# A nanobody on the helical face of a DUF6538 domain

The nanobody covers a largely helical surface of a DUF6538 domain-containing protein from Vibrionaceae, where aromatic and aliphatic side chains lie among polar and basic ones. Every structure and binding outcome here is computed, and none is measured.

Target sequence: MYLQKAPNGVYQTRICVPKPLQSFGYPFDIKVSLRTKERSEAIARNFIVANYLRLAIGSIDPSHPPKFAHFKSVLDQKIDNIRHTFAAESISYGHPKFRPFESGVIS

Starting nanobody: QVQLQESGGGLVQPGGSLRLSCAASGSISSIDLVGWYRQAPGKQREPVAISPAGVSPGYAEPVKGRFTISRDNAQNKVYLQMNSLKPEDTAVYYCWLLSSSDMTASWGQGTQVTVSS

Modelled complex:
């Protein structure tokens, strides 16, 4: 299961790393904060983040993987970009939330 | 910059089927994620289906087994086949994408799907 609630109440996405990559120094799992304590919002955010993680891991050549530190650095940048879309979703509604998450509030 | 236009919405009876189409102005083969969201009256926009490049699609629980997302890279189109439609599927359906190099999601204008007897 990808969606989890962390001990501090904030939801996160968890994905297990395939065993061949673990033998190259990758961790057992990767966790990404969804920056929300609201389950319905977490489910929507998880839909994007979990599927991006599946893409990112699936793109690795298992016979010649990058070092995990490099993979993680690139992943962190892409996840930050995805998090910006969380705020943009509200603007497309006929009744938008006017305050994007990025405008001085961290969720 | 990719522009998106949905089509294929309409009025259908419960149990019926519709196929939504999303035409993209740029190549969709260079896109990390493409998907469908929907928004019912008085509700927040919610995810429906997502197609990561080169990986099997994902579906929201209410539509699993009934909806199928697919791509046609040659025609720069994304489809949502919706079967066994229910009144609770009534919503405006939006095509959405995230490019491999871009930080900004692109959204279509939406197409209305109404499931009513």
């Amino acid at each position: 299961m990808y969606l989890q609630k962390a001990p501090n109440g904030v939801y996160q996405t968890r994905i297990c790393v395939p065993k061949p990559l673990q033998s190259f120094g990758y961790p057992f799992d990767i966790k990404v904060s969804l920056r929300t304590k609201e389950r319905s919002e977490a489910i929507a955010r998880n839909f994007i983040v979990a599927n991006y993680l599946r893409l990112a891991i699936g793109s690795i050549d298992p016979s010649h993987p990058p070092k995990f530190a490099h993979f993680k650095s690139v992943l962190d940048q892409k996840i930050d970009n995805i998090r910006h879309t969380f705020a943009a979703e509200s603007i497309s509604y006929g009744h938008p939330k006017f305050r994007p998450f990025e405008s001085g509030v961290i969720s | 910059q990719v522009q998106l236009q949905e089509s294929g919405g309409g009025l259908v009876q419960p149990g019926g089927s519709l196929r939504l189409s999303c035409a993209a102005s740029g190549s969709i083969s260079s896109i990390d994620l493409v998907g469908w969201y929907r928004q019912a009256p008085g509700k927040q926009r919610e995810p429906v289906a997502i197609s990561p490049a080169g990986v099997s699609p994902g579906y929201a629980e209410p539509v699993k087994g009934r909806f199928t997302i697919s791509r046609d890279n040659a025609q720069n189109k994304v489809y949502l086949q919706m079967n066994s439609l229910k009144p609770e599927d009534t919503a405006v359906y939006y095509c959405w994408l995230l490019s491999s190099s871009d930080m900004t999601a692109s959204w279509g204008q939406g197409t209305q799907v109404t499931v009513s007897s």

Numbering runs sequentially along each chain, without an antibody scheme. At the start, the binder's CDR1 rests on target N51, Y52 and L55, and CDR2 covers target F47, N51 and R54. CDR3 reaches target I48, K78, N81 and I82, while the framework meets target A44, F47 and Y93. Mutations are always in the binder, and each mutant is made from the parent, the best design at that point.

## CDR1 and CDR2 around target N51, R54 and L55

D32I + A105S changes a CDR1 aspartate lying against target Y52 and L55 and a CDR3 alanine that grazes target T85. Against the parent, the pair is predicted to leave the nanobody a far poorer binder. The mutant cannot be placed reliably, so there are no new contacts to show which mutation is responsible.

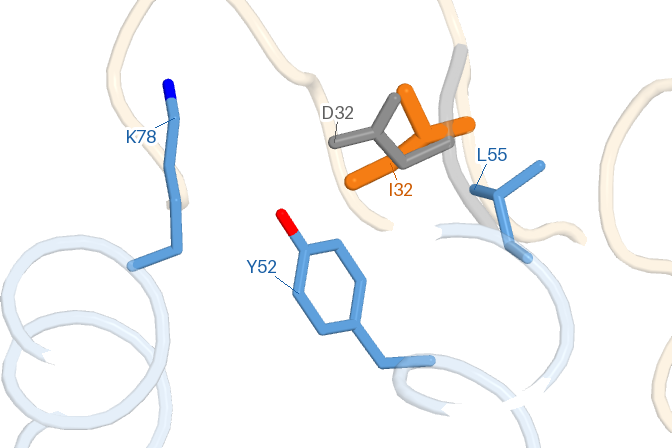
D32I beside target Y52, L55 and K78, with the old side chain in gray, the new one in orange and target residues in blue. Throughout, dashed lines are the polar contacts of just the one model drawn; the text goes by what most predictions agree on, which may be fewer bonds.

A53R replaces a CDR2 alanine in marginal contact with target L55. With it introduced, the computed verdict for binding is improvement, and the mutant becomes the parent. The arginine also only skims target L55, so the contacts do not explain the gain. A long, charged side chain may suit a partly exposed position.

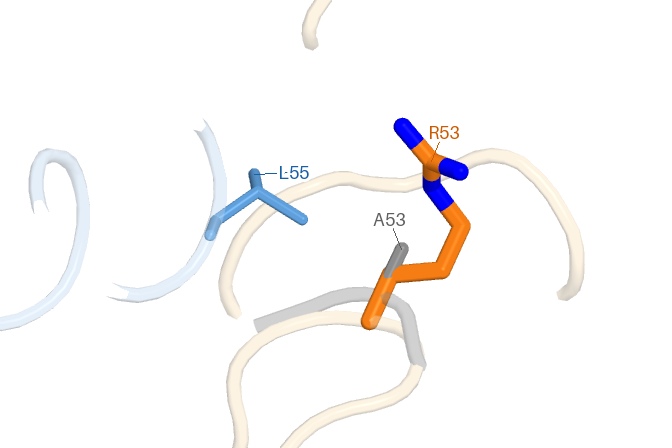
A53R next to target L55.

S56T + Y59K alters two CDR2 residues. Binder S56 hydrogen-bonds to target R54 through both backbone and side chain, and binder Y59 brushes target F47. Upon mutation, the complex is predicted to form far less readily, and no dependable pose emerges. Threonine keeps a hydroxyl, but its branch may disturb the loop, or the lysine may be unwelcome near target R54.

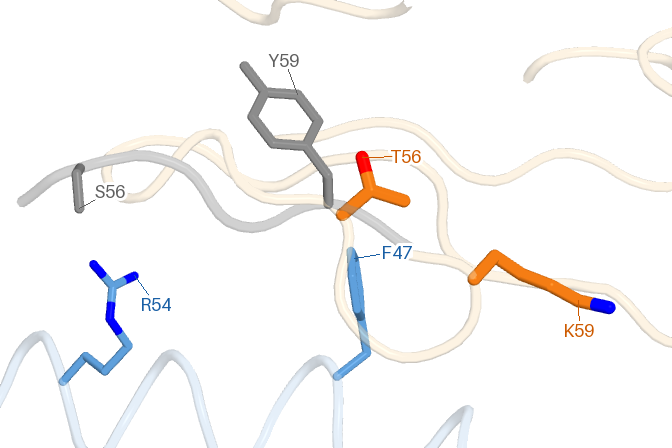
S56T + Y59K laid onto the parent's pose, with target F47 and R54.

P52R + S56F + Y59I changes the same two residues along with binder P52, which sits against target N51. Engineered into the parent, these mutations greatly loosen modelled binding. The nanobody finds no convincing position. Phenylalanine cannot make the serine's side-chain hydrogen bond, and arginine is much larger than proline, so either could plausibly contribute.

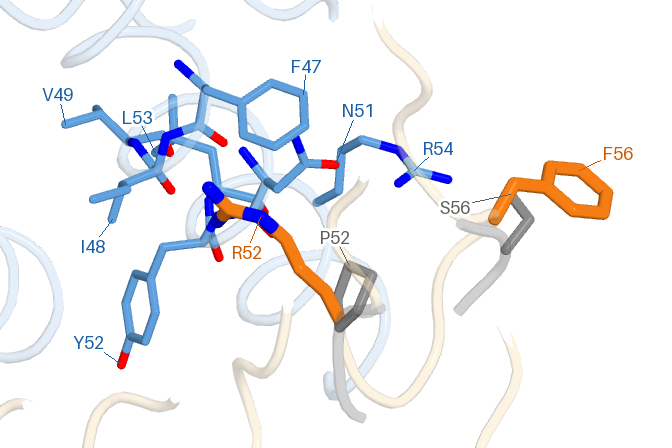
P52R and S56F laid onto the parent's pose, with target residues including F47, N51, Y52 and R54.

D32E + P52G + Y59L replaces binder residues that meet target L55, N51 and, faintly, F47, respectively. Per the model, binding moves sharply downward from the parent. In a shifted pose, binder E32 still lies on target L55, G52 only grazes that leucine, and L59 has no stable partner. Binder Y37 gains a hydrogen bond to the backbone of target A44 and contact with target I48, and binder M103 reaches target K78. These additions may not compensate for losing a proline that stiffens CDR2 and covers target N51.

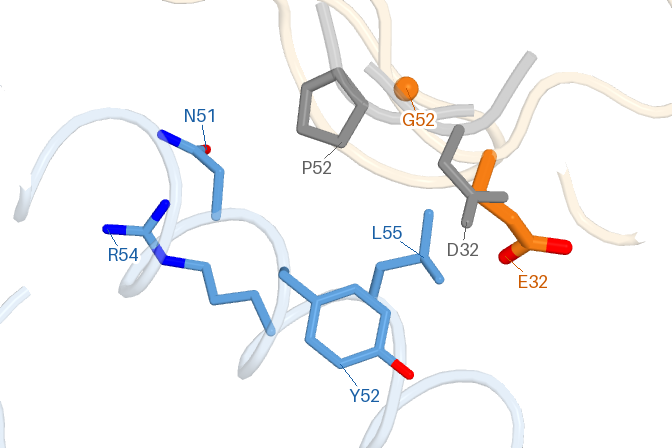
D32E and P52G among target N51, Y52, R54 and L55.

## CDR3 along target N81 and T85

M103L + A105I changes a methionine resting on target N81 and I82 and an alanine just within reach of target E89. Compared with the parent, this mutant is predicted to be a poorer binder. The pose moves, putting binder L103 against target K78 and N81 and binder I105 against target T85. Two branched hydrophobic side chains may fit poorly along this fairly polar stretch.

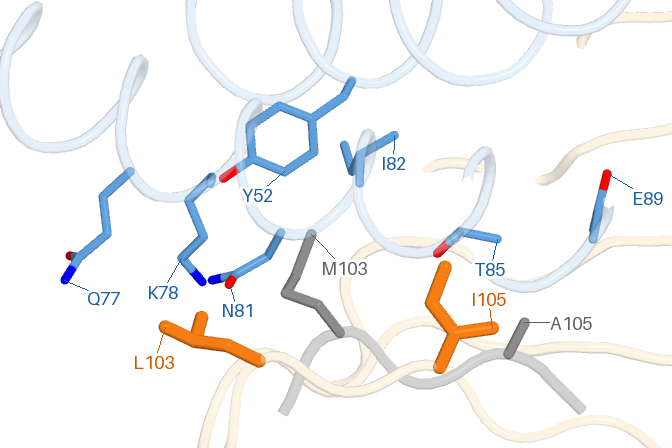
M103L + A105I with target residues including K78, N81, I82, T85 and E89.

## The loops over target F47 to L55

L33N + R53S + V55G affects binder L33, which packs against target Y52, binder R53, which skims target L55, and binder V55, which covers target R54 and L55. With all three introduced, the predicted verdict is severe impairment. No trustworthy complex results. Removing two hydrophobic contacts is a likely cost, though it cannot be separated from the loss of the arginine.

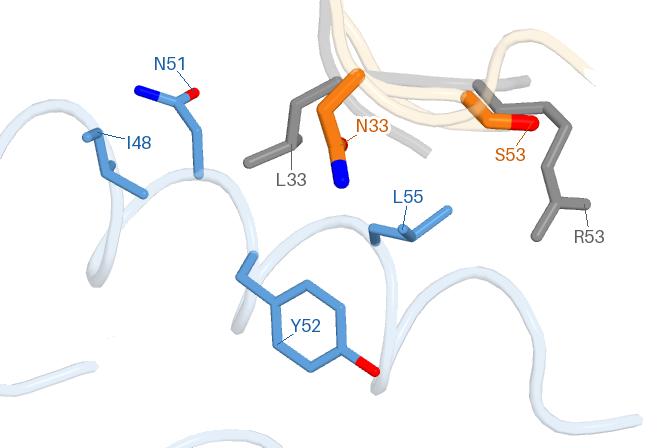
L33N and R53S laid onto the parent's pose, with target I48, N51, Y52 and L55.

R53I changes only the arginine that lightly touches target L55. Upon this mutation, the complex is expected to form much less readily. The isoleucine packs more fully against target L55, and the pose shifts. Since arginine outperforms both alanine and isoleucine, its charge or flexible reach probably matters more than hydrophobic contact. Closer local packing need not mean a better interface.

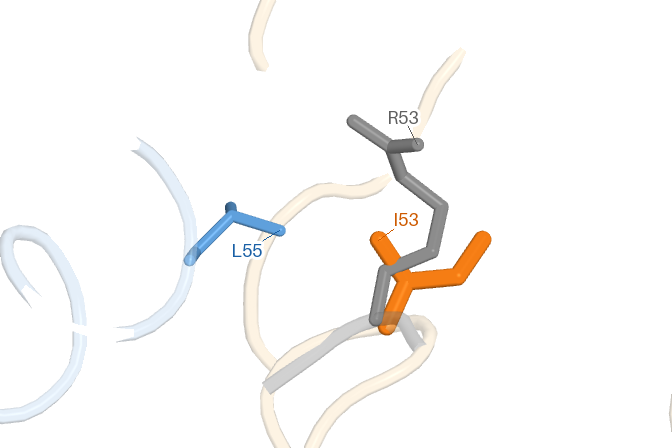
R53I next to target L55.

P52N + P57R replaces two CDR2 prolines, the first lying on target N51 and the second grazing target R54. Built into the parent, the pair strongly weakens predicted binding. Binder N52 settles on target L55, while binder R57 finds no lasting contact. As the pose shifts, binder L33 picks up target N51, but binder S56 loses its backbone hydrogen bond to target R54. One or both prolines may hold the loop in the shape that this bond requires.

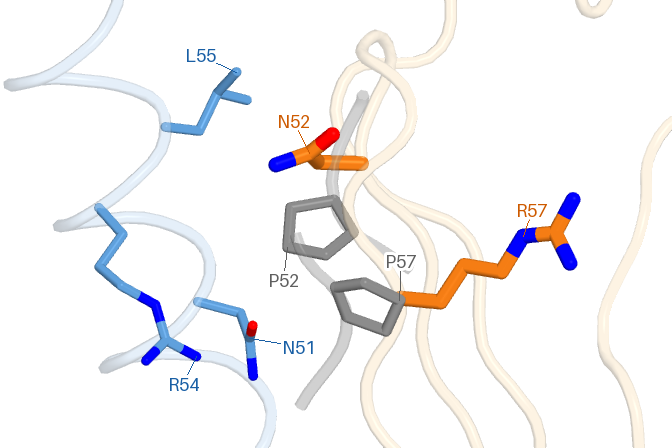
P52N + P57R with target N51, R54 and L55.

L33Y + A105Y puts tyrosines in place of the leucine on target Y52 and the alanine at the fringe of target E89. Modelled binding falls far below that of the parent, and the placement of the nanobody becomes uncertain. An aromatic ring at binder position 33 may crowd the helix, although this mutant does not isolate that effect.

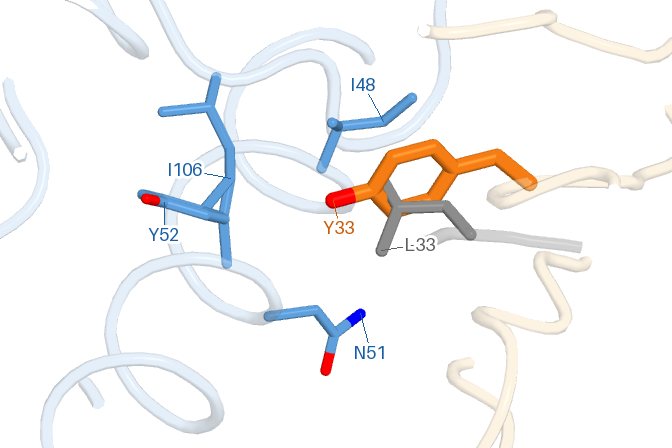
L33Y with target I48, N51, Y52 and I106.

D32F + P52E + S56D changes the binder's contacts with target L55 and N51 and the serine bonded to target R54. Against the parent, the result is predicted to be a much poorer binder, with no well-defined pose. Acidic residues near an arginine might look complementary, but any attraction seems insufficient to offset the other effects of these replacements.

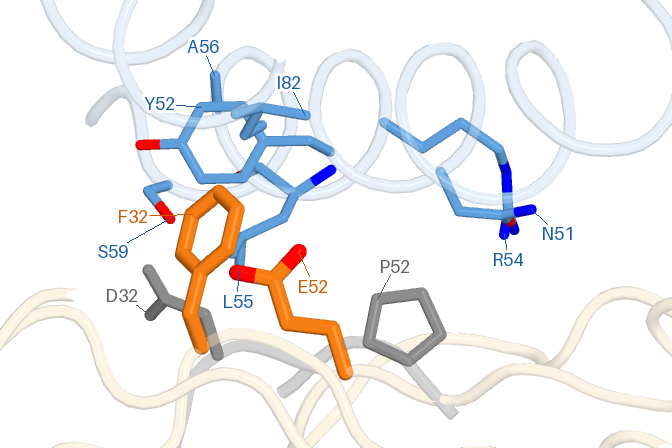
D32F and P52E laid onto the parent's pose, with target residues including N51, Y52, R54 and L55.

I50R + R53G + A105V replaces an isoleucine packed against target F47 and N51, plus two residues in light contact with target L55 and E89. If these are introduced, the computed verdict is a large impairment. The model cannot settle on a binding position. Burying a charge against target F47 could be costly, and the mutant also gives up the favorable binder R53.

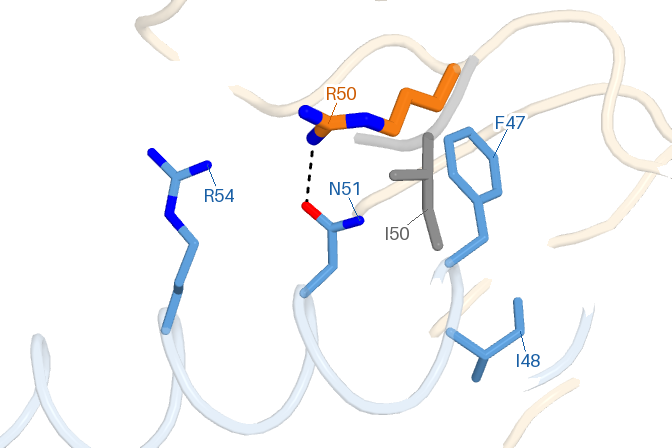
I50R with target F47, I48, N51 and R54.

## CDR3 around target K78, with the neighboring loops

S101D + M103G changes a serine with no consistent target contact and the methionine on target N81 and I82. Upon these mutations, the complex is predicted to form more readily, and both join A53R in the parent. Binder D101 makes a salt bridge with target K78 and a backbone hydrogen bond to target N81, while binder G103 only brushes target N81 and T85.

In the shifted pose, binder S100 nestles against target Y52 and K78, and its backbone hydrogen bond switches from target K78 to N81. The charge pair is a plausible source of the gain, and glycine may give the loop room to settle, but neither mutation is tested alone.

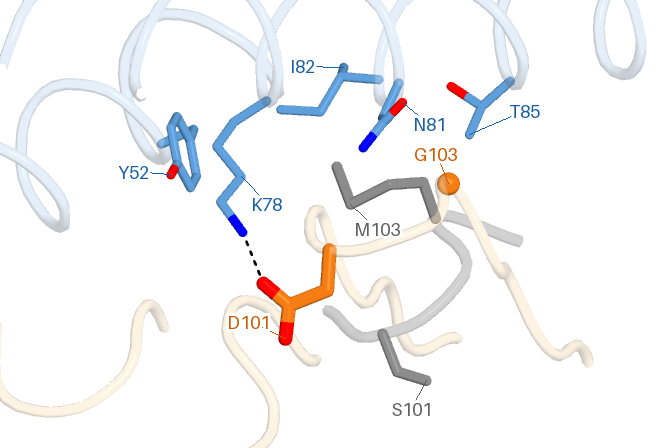
S101D + M103G with target Y52, K78, N81, I82 and T85.

R53S + G58I + S100D spans CDR2 and CDR3. In this parent, binder R53 rests on target L55, and binder G58 grazes target F47 and N51. Binder S100 fits among target Y52, K78 and I82 while bonding to target N81. Engineered into the parent, the set greatly loosens predicted binding.

Binder S53 scarcely reaches target L55, binder I58 lies on target F47, and binder D100 has only a backbone hydrogen bond to target K78. The altered pose adds contacts, including a salt bridge from binder D32 to target K78, but binder V55 and S56 both let go of target R54. Aspartate may be too costly to bury at position 100, and the lost hold on that arginine probably matters too.

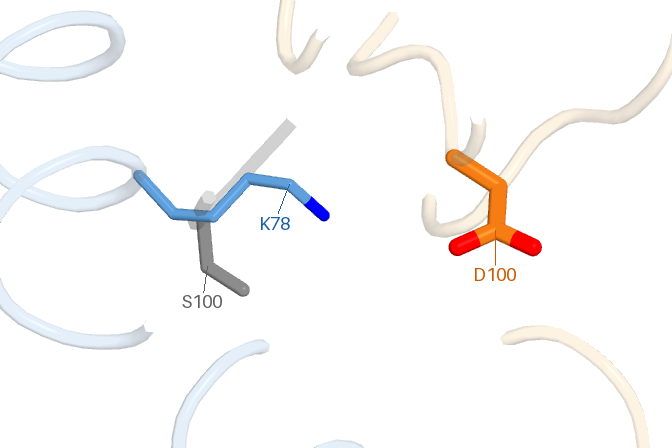
S100D beside target K78, with the parent laid onto the mutant's pose.

S56N + P57E + G103L changes the serine bonded to target R54, the proline skimming that arginine, and the glycine near target N81 and T85. Per the model, binding moves downward from the parent. Binder N56 keeps only the backbone bond to target R54, and binder E57 forms no salt bridge. Binder L103 presses on target K78 and N81, while binder S100 loses target I82 and binder D101 loses its bond to target N81. Added bulk may lift CDR3 away, compounding the missing serine hydroxyl.

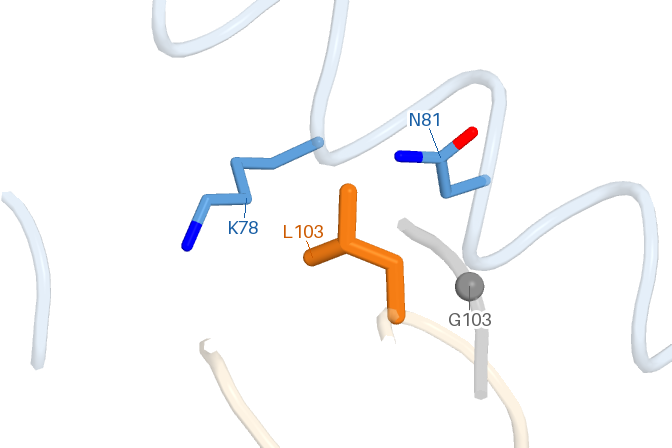
G103L with target K78 and N81.

## The patch around target Y52, I82 and T85

L33F + S100A + A105Y alters the leucine on target Y52, the serine among target Y52, K78 and I82, and the alanine grazing target T85. Relative to the parent, the mutant is predicted to be a far poorer binder. Binder F33 spreads over target I48, N51 and Y52, and binder A100 keeps the serine's contacts. Binder Y105 reaches target S103, G104 and I106, with a backbone hydrogen bond to that glycine. The pose shifts, and binder R53 loses its packing on target L55. Despite their extra contacts, the rings may force a less favorable fit.

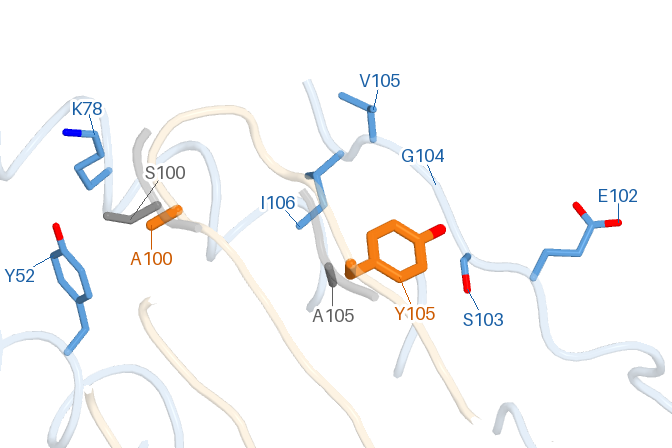
S100A and A105Y with target residues including Y52, K78, S103, G104 and I106.

L98K replaces a CDR3 leucine seated against target I82. With it introduced, the expected verdict is severe impairment, and no reliable pose is found. This single mutation points directly to position 98, where lysine probably brings an unpaired charge into a hydrophobic contact.

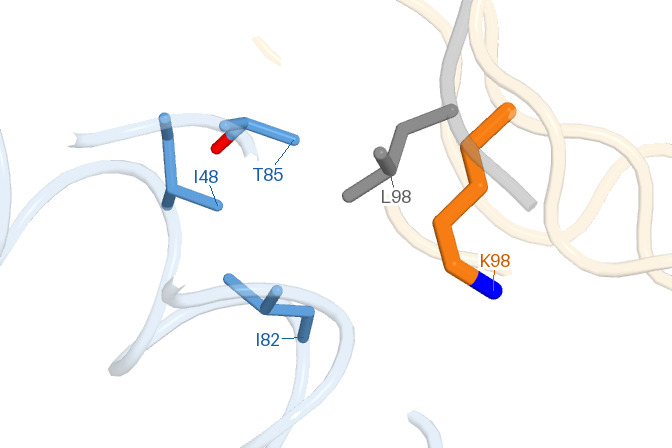
L98K laid onto the parent's pose, with target I48, I82 and T85.

S56I + Y59E + S100W changes the serine bonded to target R54, the tyrosine brushing target F47, and the serine tucked against target Y52, K78 and I82. Upon mutation, the modelled complex forms far less readily, and its geometry is unresolved. Isoleucine lacks the hydroxyl used at position 56, and tryptophan is probably too large for position 100, but their shares of the loss are unknown.

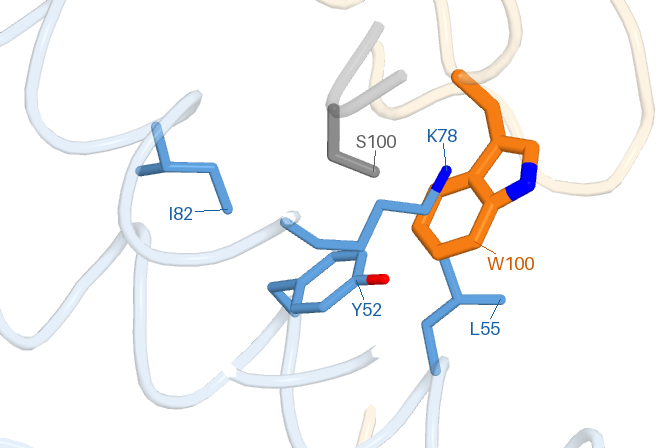
S100W laid onto the parent's pose, with target Y52, L55, K78 and I82.

S30G + S100A + A105Q replaces a CDR1 serine with no steady partner, the serine among target Y52, K78 and I82, and the alanine at the edge of target T85. Engineered into the parent, these mutations tighten predicted binding, and all three are kept.

Binder G30 still makes no stable contact. Binder A100 preserves the packing and the backbone bond to target N81, and binder Q105 lies against target T85. The pose adjusts, bringing binder P52 and V55 onto target L55. Alanine may suit a snug, partly hydrophobic site, and glutamine a polar rim. No single mutation can take the credit, and S100A also appears in the much poorer mutant with L33F and A105Y.

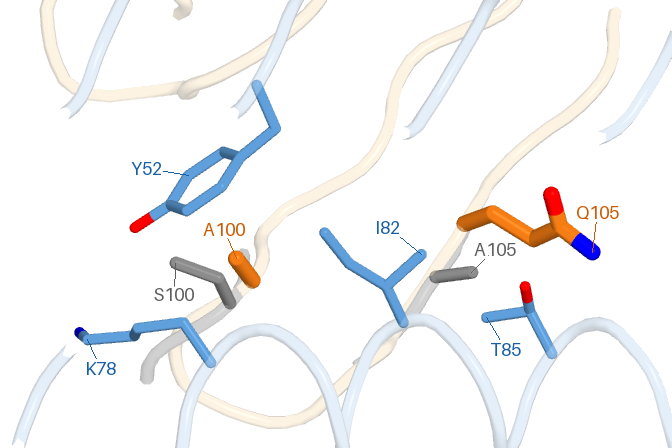
S100A and A105Q with target Y52, K78, I82 and T85.

## The whole interface

The best design carries S30G + A53R + S100A + S101D + M103G + A105Q. It is predicted to bind far better than the starting nanobody, and its interface is modelled with confidence.

Final nanobody: QVQLQESGGGLVQPGGSLRLSCAASGSISGIDLVGWYRQAPGKQREPVAISPRGVSPGYAEPVKGRFTISRDNAQNKVYLQMNSLKPEDTAVYYCWLLSADDGTQSWGQGTQVTVSS

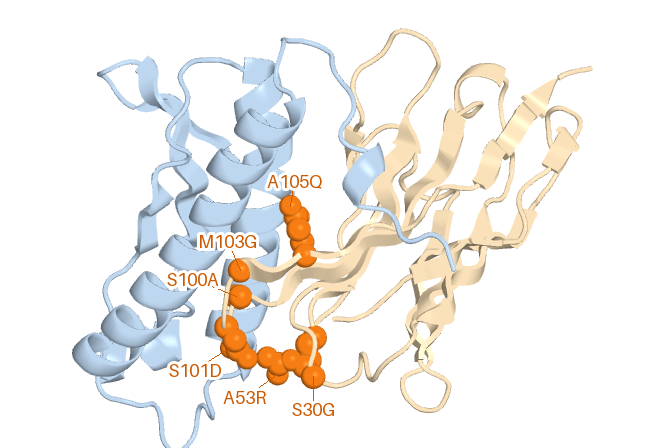
The final complex, with the target in pale blue, the binder in pale orange and side chains that differ from the start as orange spheres.

The predictions favor a hydrophobic center, with binder L33 on target Y52, I50 on target F47 and N51, W96 on target I48, and L98 on target I82. Only L98 among these is tested alone. The framework extends this surface through a salt bridge from binder R45 to target E89 and through binder P47, Y94 and W107, which meet target F47, F101 and S103, respectively.

In CDR2, they favor proline at 52, valine at 55 and a serine at 56 that hydrogen-bonds to target R54. Arginine is preferred at 53, for reasons the contacts leave open. In CDR3, the favored combination is a small, uncharged residue at 100, aspartate at 101 facing target K78, glycine at 103 and glutamine at 105 against target T85.

The clearest things to avoid are lysine at binder position 98 and isoleucine at 53. Combined mutants also argue, less directly, against aromatic rings at 33 and 105, leucine at 103, bulk or charge at 100, and replacing binder D32, I50, P52, S56 or Y59. Several mutants gain contacts yet lose predicted binding, so the model appears to reward side chains that let CDR2 stay on target R54 while CDR3 settles against target K78 and N81.